Client: The target is a carboxypeptidase regulatory-like domain-containing protein from Oxalobacteraceae.

Target sequence: MQIPVAGAAPSEVTSGQATYISGGVGSDEAAEMKSMASRYALEVVSVVKTEPREEYTADFRILIRDKTGKTVVDAVSEGPFFLANLPDGSYQVEAIQNDLRKLQRVLIKKGTHQRLVFVWPR

Starting antibody Fv, numbered sequentially along each chain: VH: EVQLVQSGAEVKEPGSSVKVSCKASGGSFSDHNYSWVRQAPGQGLEWMGVIYPSDGSANYAQKFQGRVTITADESTTTVYMELSSLRSDDTALYYCARGEGLFDEDGNILFALDPWGQGTLVTVSS VL: AIRMTQSPSSLSASVGDRVTITCRASQSIFDQLNWYQQKPGKAPKVLIYGASNLQSGVPSRFSGSGSGTDFTLTISRLQPEDFATYYCQQSLGPPWSFGGGTKVEIK

Consultant: The structures, and every verdict on whether binding improves, weakens or holds, are computed rather than measured.

Client: What does heavy-chain N33L do?

Consultant: It ranks far lower than the start, our baseline. N33 in CDR-H1 hydrogen-bonds to the backbone of target T68. Leucine's side chain cannot, which may be why no reliable pose emerges.

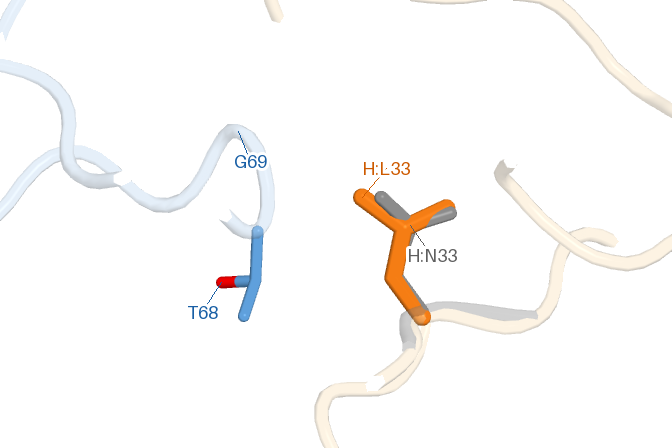
Heavy-chain N33L near target T68 and G69, with the old side chain gray, the new one orange and target residues blue. Here and below, any dashes link polar atoms that lie close in one sampled model; the text goes by what most predictions agree on, which may be fewer bonds.

Client: And heavy-chain D31N/G107W?

Consultant: The pair is predicted to be tolerated. Position 31 in CDR-H1 grazes target T68, and as asparagine also K67. G107 in CDR-H3 skims target R105, while tryptophan finds no lasting contact, so little changes.

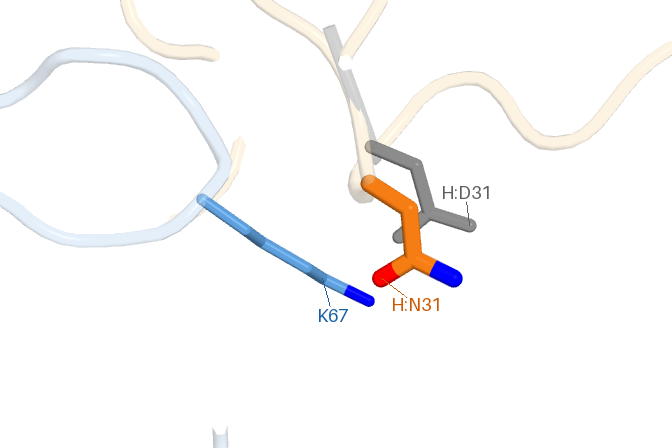
Heavy-chain D31N beside target K67.

Client: What about heavy-chain N108Y/F111Y?

Consultant: It ranks level with the baseline. In CDR-H3, position 108 still rests against target R105, and 111 against the K67–G69 loop. Y111 adds a hydrogen bond to the target D66 backbone, without evident benefit.

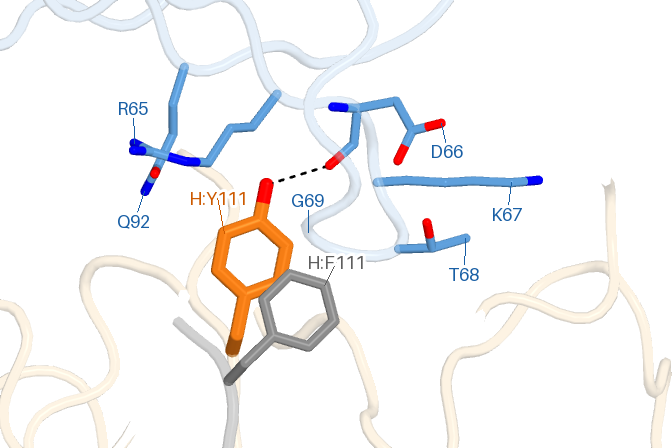
Heavy-chain F111Y among target R65–G69 and Q92.

Client: How does light-chain Q27M fare?

Consultant: It is predicted to bind about equally well. Both side chains lie against target R101 from CDR-L1, suggesting the amide is dispensable.

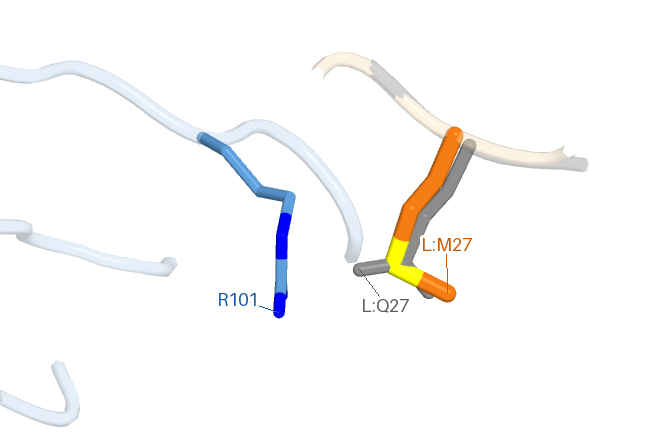
Light-chain Q27M beside target R101.

Client: And heavy-chain Y52Q/I109N?

Consultant: This step ranks lower, with an uncertain pose. In the baseline, Y52 in CDR-H2 covers target T68–K70 and I109 in CDR-H3 meets target S90. Both changes give up hydrophobic surface, so either could be responsible.

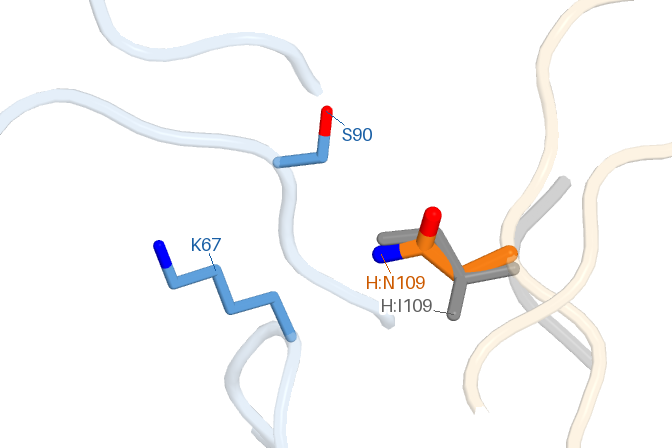
Heavy-chain I109N near target K67 and S90.

Client: What happens with light-chain P94R?

Consultant: It is predicted to be tolerated. This CDR-L3 position brushes target T71 instead of G69, and the pose shifts. Heavy-chain G107 and N108 gain contacts with target R105 and L103 respectively, and light-chain F30 trades target K102 and L103 for I96. Heavy-chain Y52 loses target G69. Gains and losses seem to cancel.

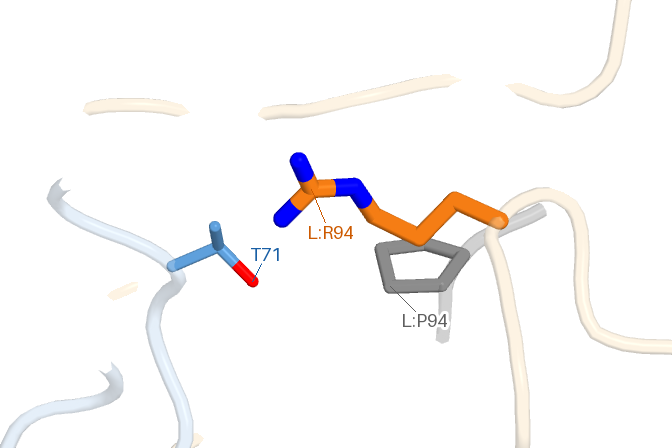
Light-chain P94R beside target T71.

Client: What about heavy-chain Y52N with light-chain L92F?

Consultant: Together they are predicted to bind worse, and give no dependable pose. L92 in CDR-L3 only skims target R65, Q92 and E94, so losing Y52's ring against the target loop is the likelier cause, though it is not isolated.

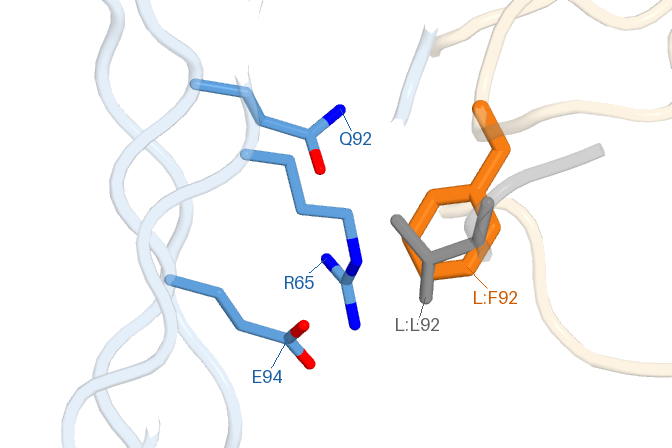
Light-chain L92F near target R65, Q92 and E94.

Client: And heavy-chain S57L/N108T?

Consultant: This is predicted to be very damaging. S57 in CDR-H2 grazes target K70, and N108 leans on target R105. Leucine might crowd the loop, or branched threonine fit poorly, but the pose is too uncertain to tell.

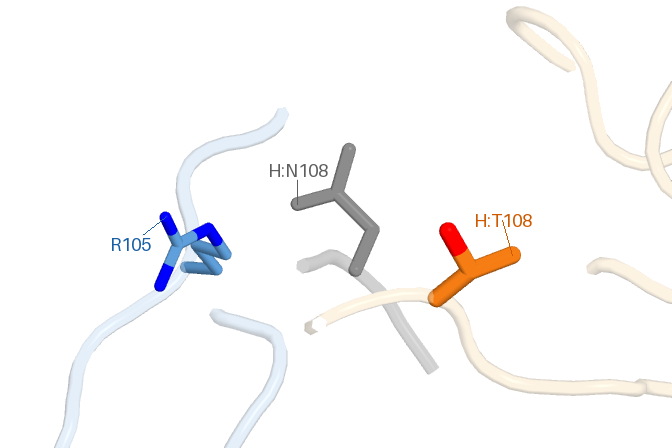
Heavy-chain N108T near target R105.

Client: What does light-chain P94K do?

Consultant: It ranks lower, without a reliable pose. P94 hardly meets target G69, and arginine is tolerated here, so neither contacts nor charge explain this.

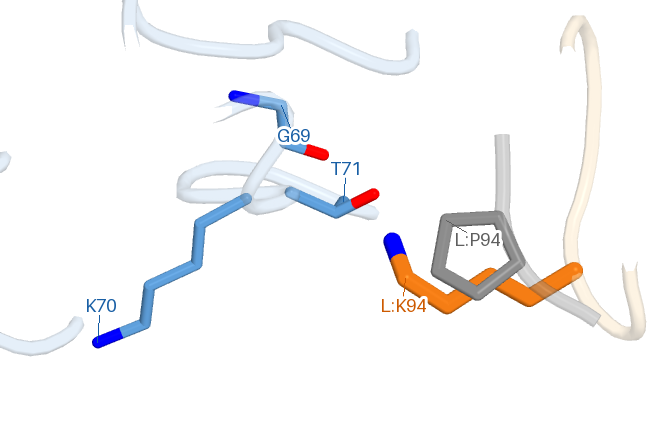
Light-chain P94K near target G69, K70 and T71.

Client: How about heavy-chain S57G with light-chain L92F?

Consultant: This ranks far higher and becomes the baseline. Position 57 still just brushes target K70, but F92 now packs against target L63 and I96, a hydrophobic patch suited to a ring, and makes a backbone hydrogen bond with target R65. The pose shifts much as with P94R, and light-chain D31 gains a salt bridge to target R101. The contacts point to F92, though glycine may contribute.

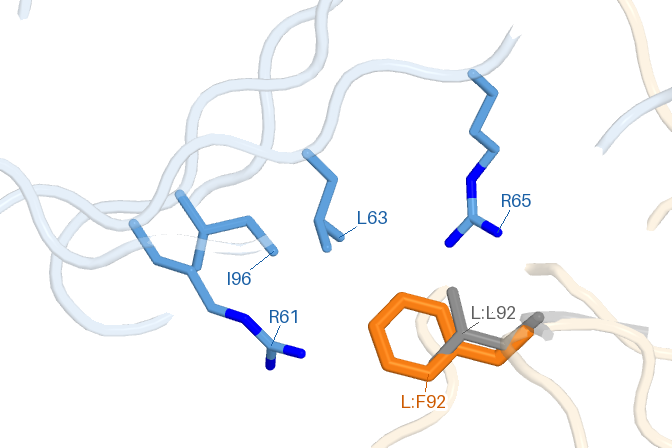
Light-chain L92F among target R61, L63, R65 and I96.

Client: And heavy-chain D55E/G57Y?

Consultant: It is predicted to bind much worse, with no trustworthy pose. In the baseline, D55 in CDR-H2 forms a salt bridge with target K70. A longer acid or a bulky residue at 57 could disturb that arrangement.

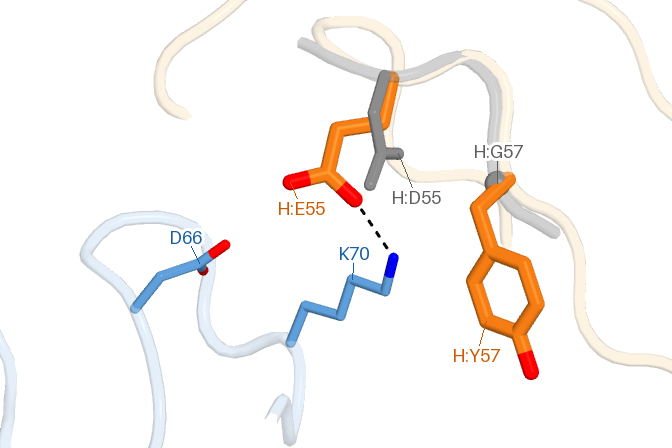
Heavy-chain D55E/G57Y near target D66 and K70.

Client: What about heavy-chain I109W with light-chain P94D?

Consultant: The combination is predicted to be advantageous, and both changes carry forward. In the baseline, I109 touches target R105 and makes a backbone hydrogen bond with target Q92. Tryptophan keeps that bond and spreads over target D66, K67 and S90–Q92. D94 merely grazes target T71, where proline has no steady contact. The broad ring plausibly drives the gain, but the changes come together.

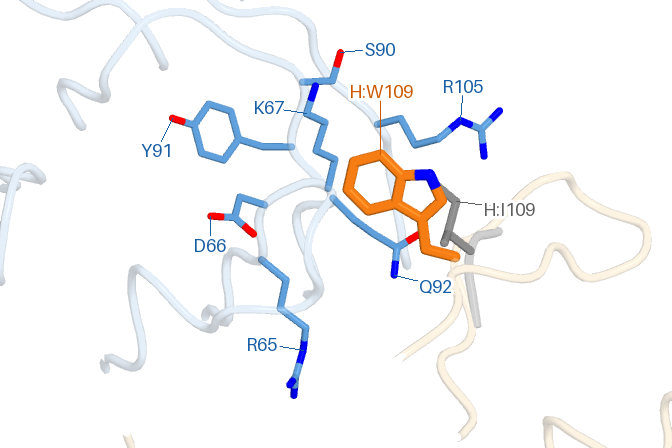
Heavy-chain I109W among target R65–K67, S90–Q92 and R105.

Client: How does heavy-chain W109Y fare?

Consultant: It ranks lower. The backbone bond with target Q92 survives, but the broad packing disappears. A single ring apparently cannot span this surface.

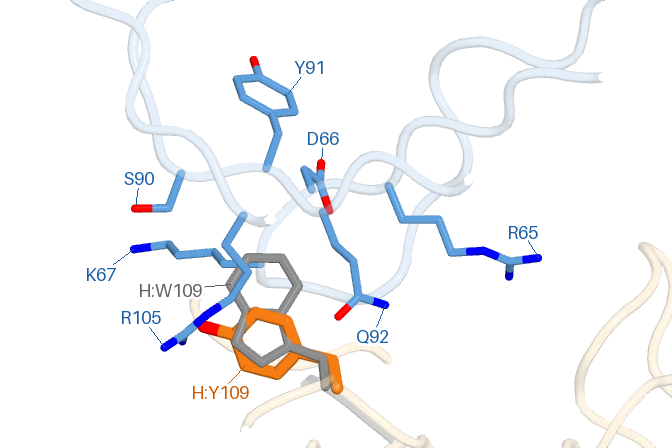
Heavy-chain W109Y among target R65–K67, S90–Q92 and R105.

Client: And light-chain S91F/D94S?

Consultant: The pair is predicted to be damaging. Position 91 in CDR-L3 only skims target R65 either way, and 94 loses its faint touch on target T71. Heavy-chain Y52 regains target G69, but light-chain Q32 leaves target R101, so the harm may be indirect.

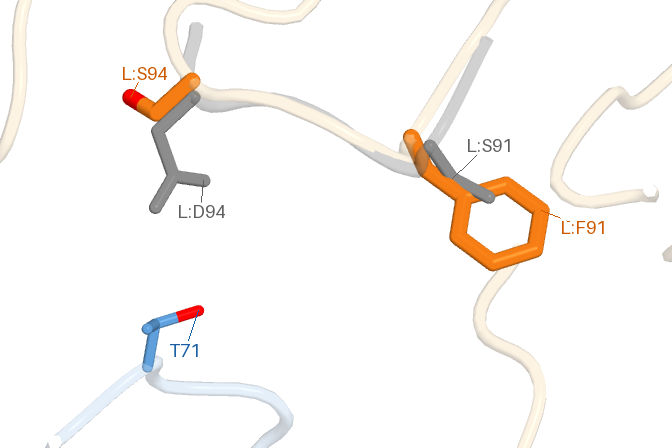
Light-chain S91F/D94S, with target T71.

Client: What about light-chain F92L?

Consultant: This reversion is predicted to bind worse. Leucine keeps the backbone bond with target R65 but loses target L63 and I96. Made alone, the change supports a real contribution from the ring.

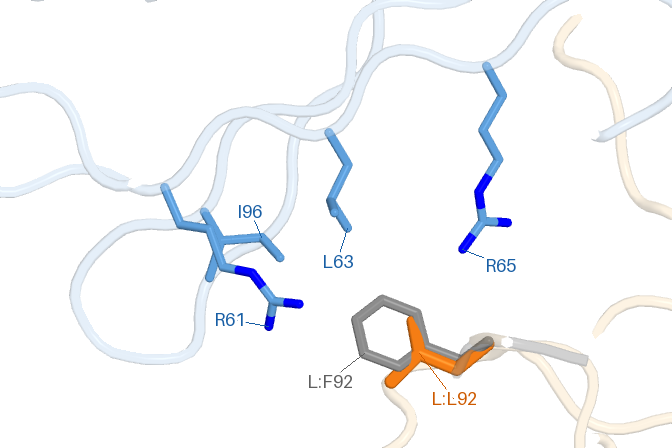
Light-chain F92L among target R61, L63, R65 and I96.

Client: And heavy-chain D55E/F111I?

Consultant: It ranks far lower. E55 keeps the salt bridge to target K70 but sits near target D66, where like charges should repel. I111 keeps target G69 and loses T68. Both steps containing D55E fare badly, though neither isolates it.

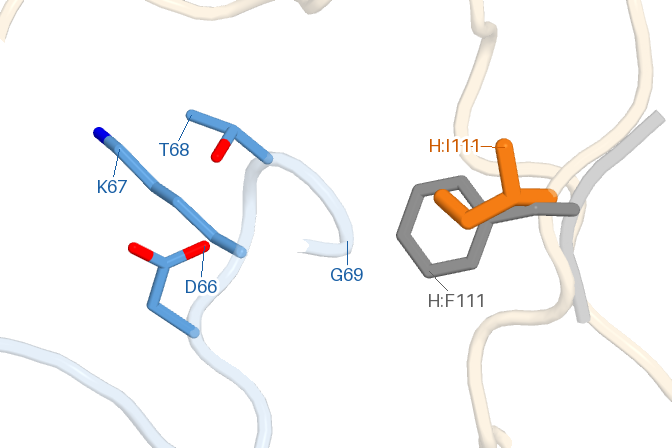
Heavy-chain F111I beside target D66–G69.

Client: What does light-chain Q32S do?

Consultant: It ranks higher and becomes the baseline. Q32 in CDR-L1 simply rests against target R101, whereas serine hydrogen-bonds to it. The short side chain probably places its hydroxyl well for the arginine's charged tip.

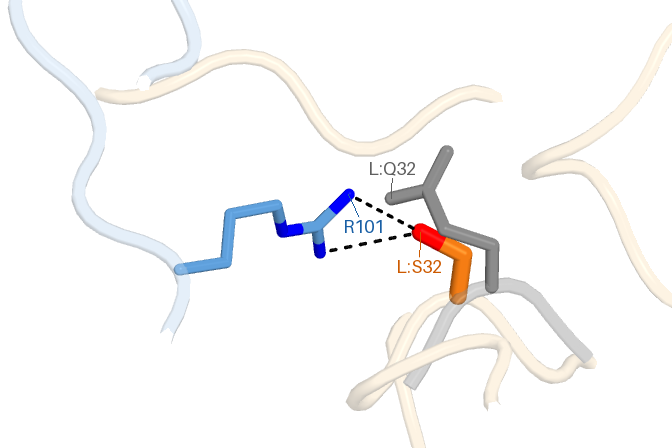
Light-chain Q32S beside target R101.

Client: Which design is best overall?

Consultant: That one, with heavy-chain S57G/I109W and light-chain Q32S/L92F/P94D. It ranks far higher than the start, and its predicted interface is confident.

Final sequences: VH: EVQLVQSGAEVKEPGSSVKVSCKASGGSFSDHNYSWVRQAPGQGLEWMGVIYPSDGGANYAQKFQGRVTITADESTTTVYMELSSLRSDDTALYYCARGEGLFDEDGNWLFALDPWGQGTLVTVSS VL: AIRMTQSPSSLSASVGDRVTITCRASQSIFDSLNWYQQKPGKAPKVLIYGASNLQSGVPSRFSGSGSGTDFTLTISRLQPEDFATYYCQQSFGDPWSFGGGTKVEIK

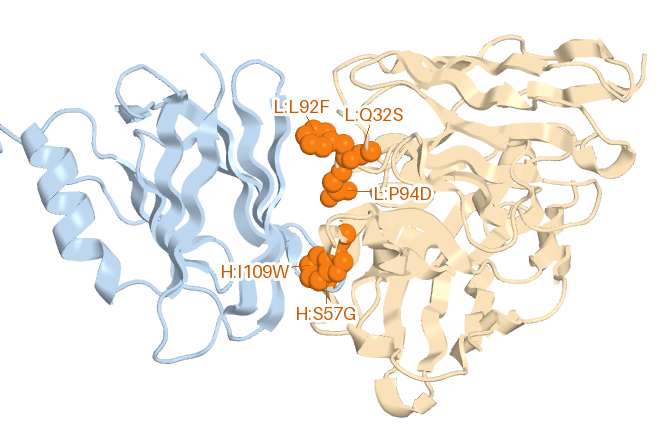
The final complex, with the target pale blue, the binder pale orange and side chains differing from the start as orange spheres.

Client: What does this target want from a binder?

Consultant: The predictions favor aromatic rings on its strands: tryptophan at heavy-chain 109 across target S90–Q92 and the nearby D66 and K67, and phenylalanine at light-chain 92 on target L63 and I96. Light-chain F30 also covers target I96 and D99–R101.

Around the target's K67–K70 loop, they favor heavy-chain N33 for the backbone hydrogen bond, and rings at heavy-chain 52 and 111, although those rings are only replaced in paired changes. Short polar partners suit the target's basic residues: heavy-chain D31 for K67, heavy-chain D55 for K70, and light-chain D31 and S32 for R101.

They argue against leucine at heavy-chain 33, lysine at light-chain 94, and smaller side chains at heavy-chain 109 or light-chain 92. Less certainly, they also disfavor glutamate at heavy-chain 55 and bulk at heavy-chain 57 or light-chain 91.